# A nanobody against a KTSC domain-containing protein

Target, a KTSC domain-containing protein from Hyphomicrobium sp. 32-62-53: MIRLLHTLNKSVPLKDQGLEVWADDVTIAVIHHQGNARAFWRQCDGIFEFIPAGSTQPLYTVRDFDKVLERTNFYFDCR

Starting nanobody, numbered sequentially along the chain: QVQLQESGGGLVQPGGSLRLSCAASGTLSSILLMGWYRQAPGKERELVASITSGGSARYAESVEGRFTISRDNVKNTLYLQMNSLKPEDTAMYYCRDEHGLSWGQGTQVTVSS

In silico complex, binder last:
Amino acid sequence: MIRLLHTLNKSVPLKDQGLEVWADDVTIAVIHHQGNARAFWRQCDGIFEFIPAGSTQPLYTVRDFDKVLERTNFYFDCR
Amino acid sequence: QVQLQESGGGLVQPGGSLRLSCAASGTLSSILLMGWYRQAPGKERELVASITSGGSARYAESVEGRFTISRDNVKNTLYLQMNSLKPEDTAMYYCRDEHGLSWGQGTQVTVSS
Repeated sequence: MIRLLHTLNKSVPLKDQGLEVWADDVTIAVIHHQGNARAFWRQCDGIFEFIPAGSTQPLYTVRDFDKVLERTNFYFDCR
Repeated sequence: QVQLQESGGGLVQPGGSLRLSCAASGTLSSILLMGWYRQAPGKERELVASITSGGSARYAESVEGRFTISRDNVKNTLYLQMNSLKPEDTAMYYCRDEHGLSWGQGTQVTVSS
């Protein structure tokens, strides 16, 4: 989980929009603005799922951790 | 769609305690993030505490050390234990599914001598 938090903290689009990340130590990172969740990364068994707030289904599912930052940046750049 | 119903609010003296409950109509364990918010008269609604499906919690600075958020996935219930209550804690308290973005109807907490 330290890896996911550290990776997401590198995101320029998150910083530019005042978005912060917090994570539990096992499964979930929360991308939020002043406590209001905007999206989640969920991890289970080496699978990473990107879930926008308000969505019941992941928008991206990746097995390659190197794609996490790329998908995060793509989502928030397309605002 | 998850429906949320709060209970446990009431009138209490300063220094007292209350436990708020939030019953969820769906499976609570599938909800990635839950929160308690409050809104005092004339103020904006503010986040009080949040808890992930994994059990990790965060608190507003004004309530840290006094309030405890917890969840019971068997009973599908979110809790807020409020201790050492102050008049400044008087507000309507709302439960929120931060994942699905739905709100409960609120429960009033009044701390007054």

All structures here were computer-generated, and their effects on binding were predicted rather than measured.

## Across the CDR loops

The first step paired S53Y with L101Y in the binder, which tended to worsen predicted binding. In CDR2, S53 had grazed target I28, while L101 in CDR3 had rested on target A53 and G54. The tyrosines may have been too bulky, but the variant could not be placed reliably and neither change was isolated.

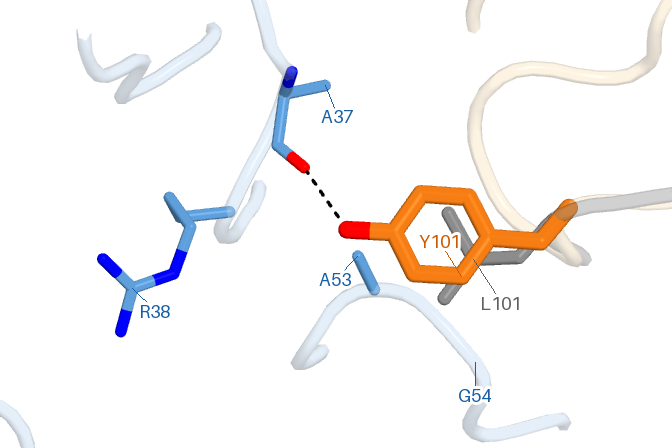
L101Y beside target A37, R38, A53 and G54, with the old side chain gray, the new one orange and target residues blue. Each close-up shows one of several predicted models, with close polar atoms joined by dashes; the text counts only contacts that most of the models share.

L32F with T52V, when compared with the running best, produced looser predicted binding. L32 in CDR1 had packed against target F40, and T52 in CDR2 had lain against target W22 while hydrogen-bonding to D24. The new arrangement was uncertain. Valine lacks the hydroxyl of threonine, a plausible cost, though the larger phenylalanine could also have been responsible.

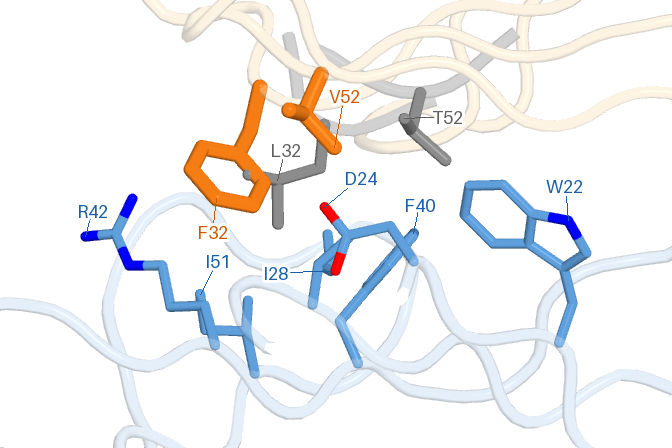
L32F and T52V among target W22, D24, I28, F40, R42 and I51.

The predicted effect of S50N with H99Q was favorable, and both were carried forward. Position 50 in CDR2 only brushed target W22 before and after. Like the histidine, Q99 in CDR3 packed on target F40, made a backbone-to-backbone hydrogen bond with G54 and bonded to the backbone of S55. Glutamine offers similar polar reach with more flexibility, but the unchanged contacts did not explain the gain.

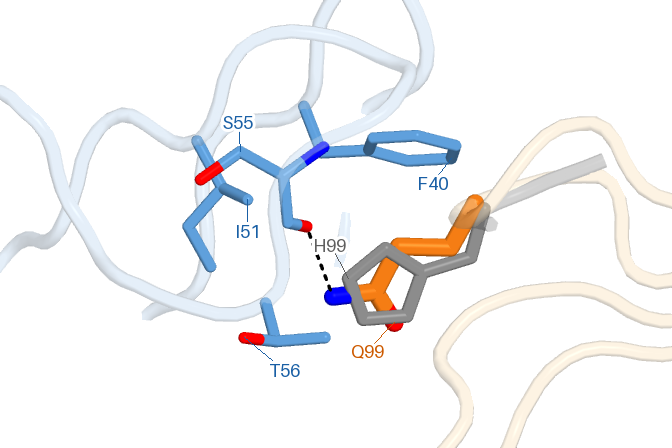
H99Q with target F40, I51, S55 and T56.

The variant with L33Y and S53F, set against the new running best, was a weaker binder in the model. L33 in CDR1 had nestled among target W22, V30 and F40, and S53 had skimmed target I28. No dependable structure emerged, so crowding by either new ring was only a possible cause.

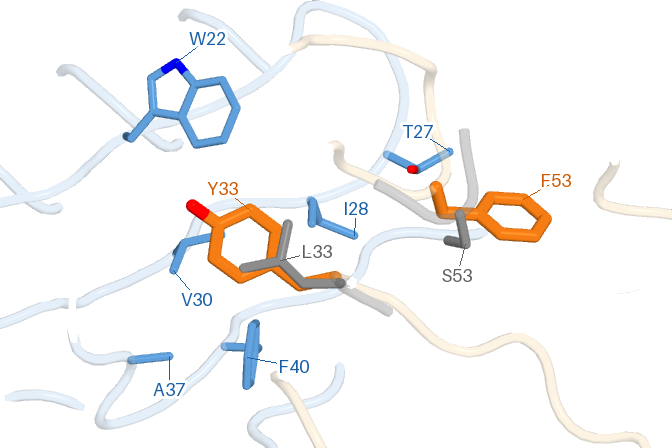
L33Y and S53F near target W22, T27, I28, V30, A37 and F40.

Once R96K was made, the binder was expected to grip about as tightly as the running best, and the change was not kept. Both side chains at this CDR3 position were positively charged and only just reached target N36.

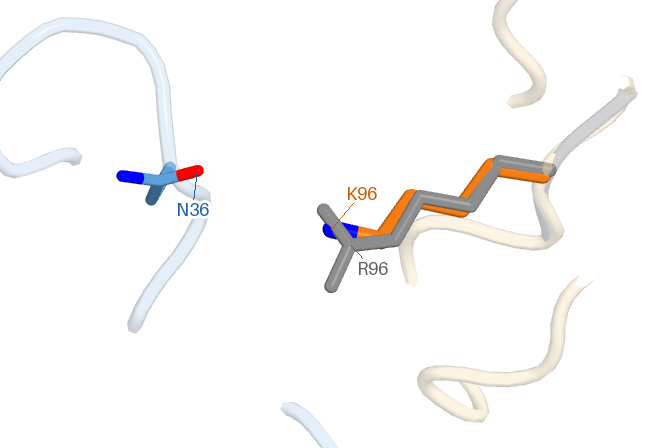
R96K next to target N36.

The binder carrying G100D and L101E was predicted to associate less readily than the running best. In CDR3, G100 had lightly touched target G54, and L101 had covered target A53 and G54. The variant's position was unresolved. Acids may have suited this uncharged patch poorly, or the loop may have missed the flexibility of glycine.

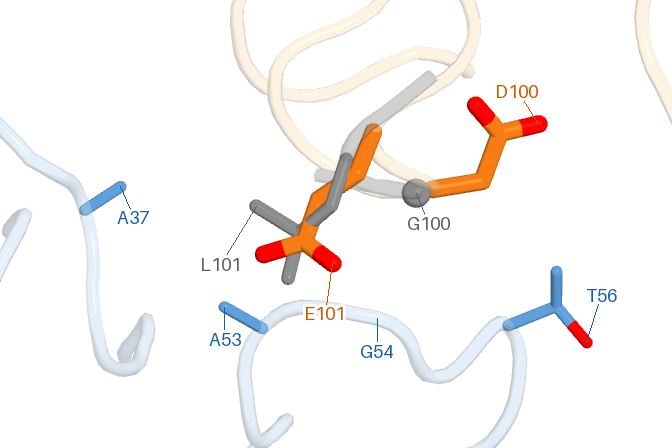
G100D and L101E beside target A37, A53, G54 and T56.

## The faces around target W22 and F40

Next came L33I with S56T, which tended to weaken modelled binding. L33 had contacted target W22, V30 and F40, and S56 in CDR2 had sat against target D24. Both replacements branch close to the backbone and could have altered the fit, but there was no trustworthy structure to check.

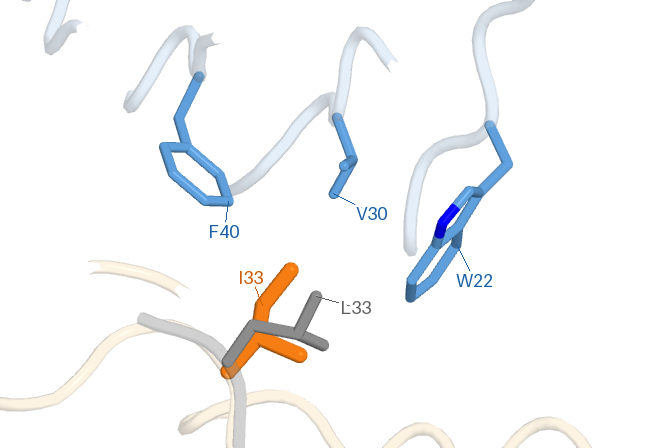
L33I facing target W22, V30 and F40.

S56D with R58M produced far looser predicted binding than the running best. In CDR2, S56 had packed on target D24 and R58 on target W22. The model settled on no clear arrangement. An aspartate beside D24 would invite repulsion, and methionine removed a positive charge that can favor an aromatic ring, so either might have contributed.

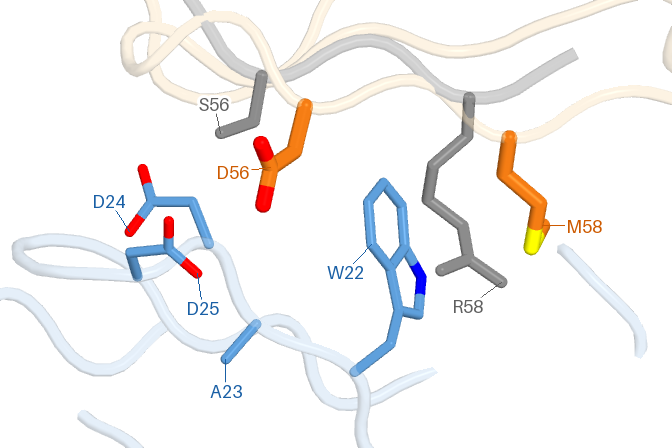
S56D and R58M near target W22, A23, D24 and D25.

For E98M, the computed effect on binding was favorable, and it joined the running best. This CDR3 residue went from grazing target A37, F40 and A53 to grazing G35, A37 and F40, while binder L33 and T52 lost their packing on target W22. The contacts alone did not account for the gain. Removing a charge from largely nonpolar surroundings was a reasonable explanation.

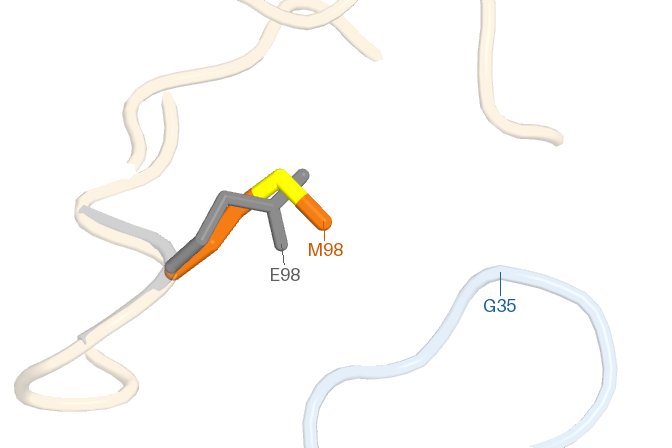
E98M beside target G35.

The Q99I variant was predicted to be a much weaker binder than the running best. Q99 had combined packing on target F40 with hydrogen bonds to the backbone of G54 and S55, whereas the variant could not be positioned with confidence. Unlike histidine and glutamine, isoleucine has no polar tip, and its branching may also have disturbed the backbone pairing.

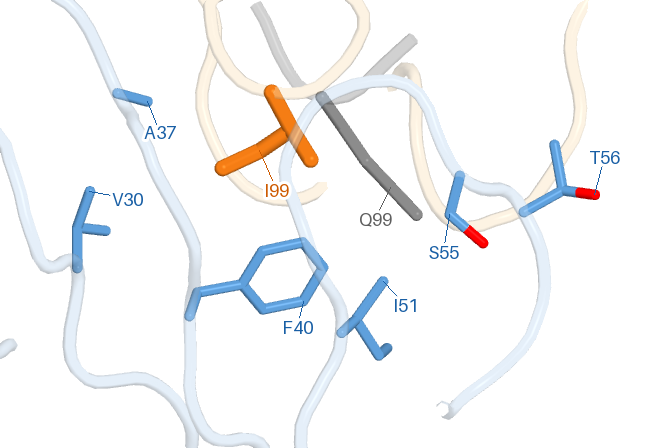
Q99I among target V30, A37, F40, I51, S55 and T56.

With L33I and R58W made together, the binder was expected to grip far more loosely. In the running best, L33 packed on target F40, and R58 lay on target W22 and hydrogen-bonded to the backbone of A23. Tryptophan could hardly have copied the reach and charge of arginine, but the structure was unreliable and the changes could not be separated.

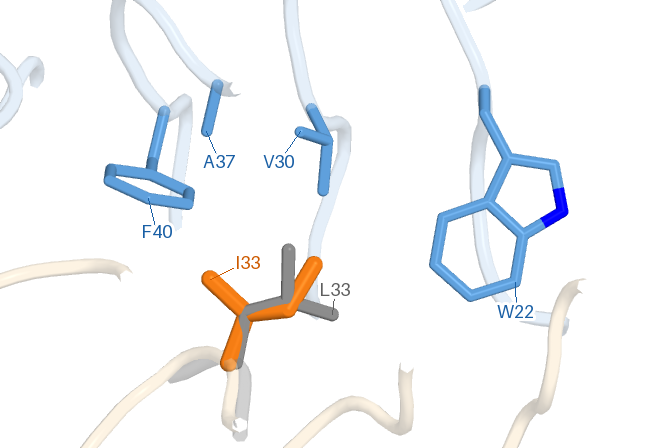
L33I, from the variant also carrying R58W, with target W22, V30, A37 and F40.

The binder with L33I alone was modelled to associate far less readily than the running best. Isoleucine kept the packing on target F40 and added W22, so the contacts did not explain the loss. The shape of leucine seemed to matter beyond its hydrophobicity, and this change may have accounted for much of the loss in both earlier pairs containing it.

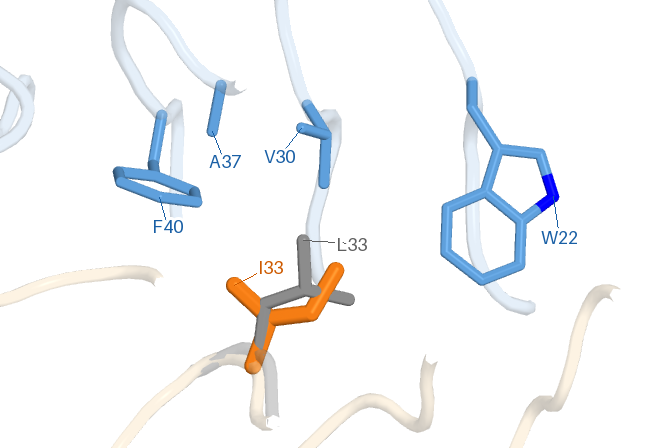
L33I alone, with target W22, V30, A37 and F40.

## The edges of the interface

S30I with G100L tended to leave predicted binding alone, and neither was kept. Position 30 in CDR1 went from no stable contact to brushing target R42. Where glycine had only skimmed target G54, L100 packed on G54, S55 and T56, but binder L101 lost its hold on target A53 and G54. One leucine's packing appeared to have been traded for the other's.

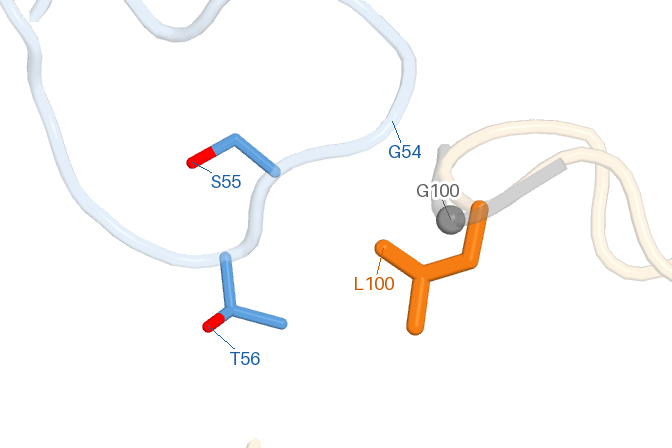
G100L against target G54, S55 and T56.

S30N produced predicted binding equivalent to the running best and was set aside. Neither serine nor asparagine made lasting contact with the target, consistent with a tolerant position. Binder L33 regained its packing on target W22 without evident benefit.

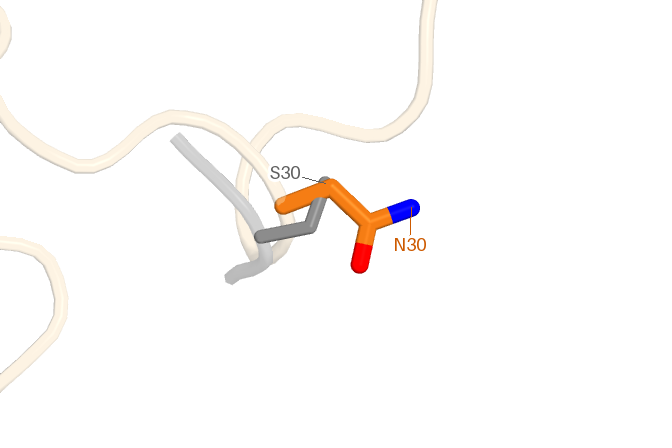
S30N, with no target residue close enough to be drawn.

The modelled effect of L28I with N50S was favorable, and both were carried forward. Binder position 28 in CDR1 had no steady target contact either way. N50 had by then been packing on target W22, and the restored serine only grazed it, while binder L33 and T52 both regained that ring. The smaller residue may have made room for them, although an indirect effect of L28I was also possible.

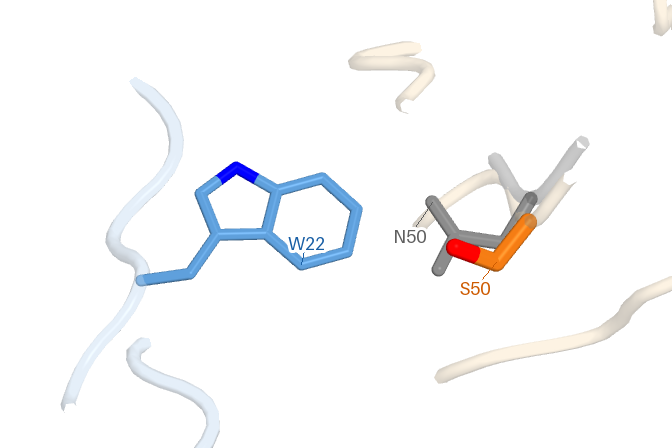
N50S beside target W22.

## The target's G54 loop and strand surface

The L101H variant, set against the running best, was a weaker predicted binder. Histidine packed on target A53 and G54 just as leucine had, so the contacts gave no reason. A nonpolar, aliphatic side chain probably suited these small residues better, in keeping with the earlier variants containing tyrosine or glutamate here.

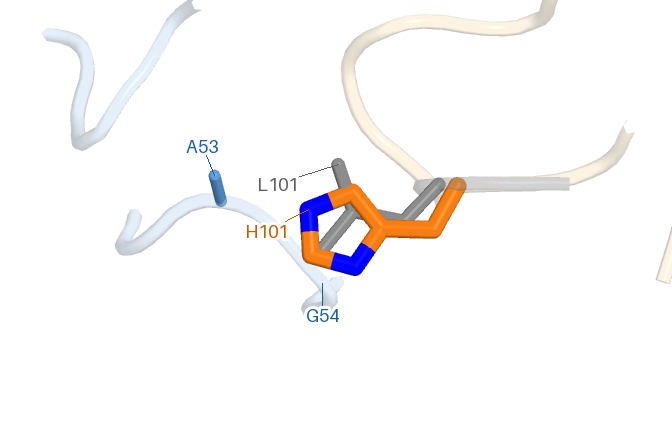
L101H against target A53 and G54.

Once S53R and M98D were made, the expected grip was looser than that of the running best. Where S53 had grazed target I28, arginine brought a like charge close to target R42. D98 kept light contact with target A37, F40 and A53 but lost that of methionine with G35 and N36. Binder T52 gained packing on target D24, while framework Y37 lost its hydrogen bond to target N36. Repulsion, the lost bond or the return of an acid at 98 could each have contributed.

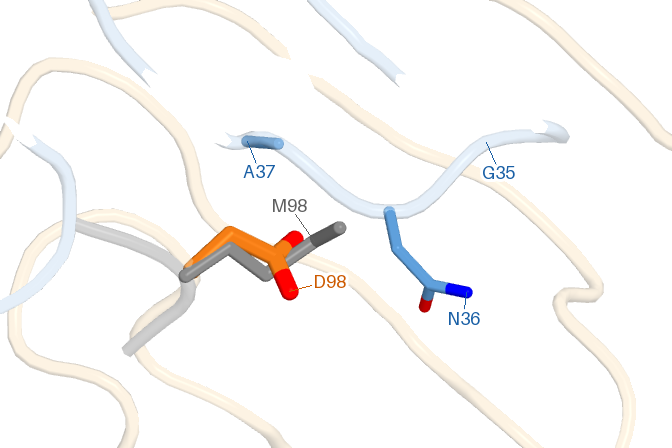
M98D near target G35, N36 and A37.

The binder with R58L was predicted to associate less readily than the running best. Leucine preserved the packing on target W22 but lost the hydrogen bond that arginine had been making to target H32. Nonpolar contact alone appeared insufficient, which also fitted the pairs containing methionine or tryptophan here.

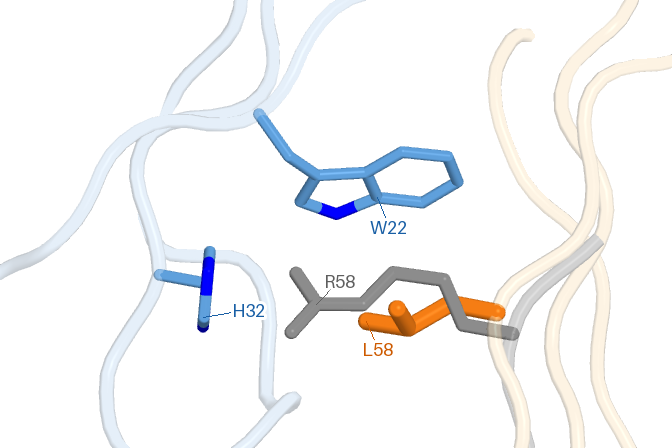
R58L with target W22 and H32.

## What the target wants

The best design overall carried L28I, E98M and H99Q, with position 50 back at serine. Its predicted binding was far better than that of the starting design, and its modelled interface was moderately confident.

Final sequence: QVQLQESGGGLVQPGGSLRLSCAASGTISSILLMGWYRQAPGKERELVASITSGGSARYAESVEGRFTISRDNVKNTLYLQMNSLKPEDTAMYYCRDMQGLSWGQGTQVTVSS

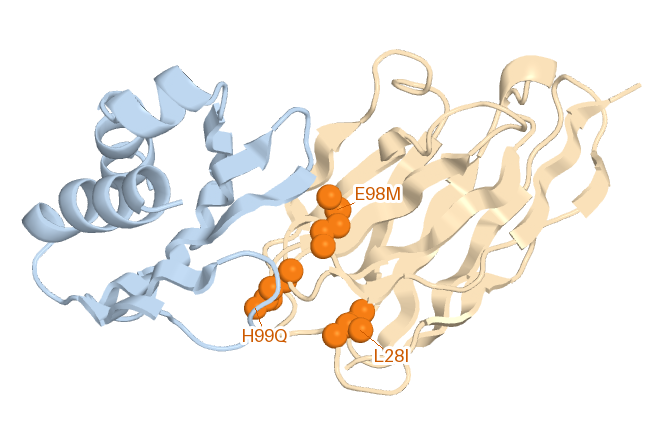
The whole final complex, with the target pale blue, the binder pale orange and side chains that differ from the start as orange spheres.

The predictions favored close-fitting cover for target W22 and F40. Binder L33 spanned both, and L32 packed on target I28 and F40. In CDR2, they favored side chains that combined packing with hydrogen bonding: T52 on target W22 and D24, and R58 on target W22 and H32. The small binder S56 lay against target D24, although the preferences at 32, 52 and 56 rested only on paired changes. From the framework, Y37 bonded to target N36 and L47 packed on target G35, and neither was varied.

In CDR3, the predictions favored uncharged methionine at 98, a polar residue such as glutamine at 99 to meet target F40 and the G54–S55 backbone, and leucine at 101 over target A53 and G54. Binder position 30 appeared tolerant, and 96 accepted either positive residue.

They disfavored isoleucine at binder positions 33 and 99, histidine at 101 and the loss of arginine at 58. With less certainty, they also argued against acids at 56 and 98, and against large or positive side chains at 53, near target I28 and R42.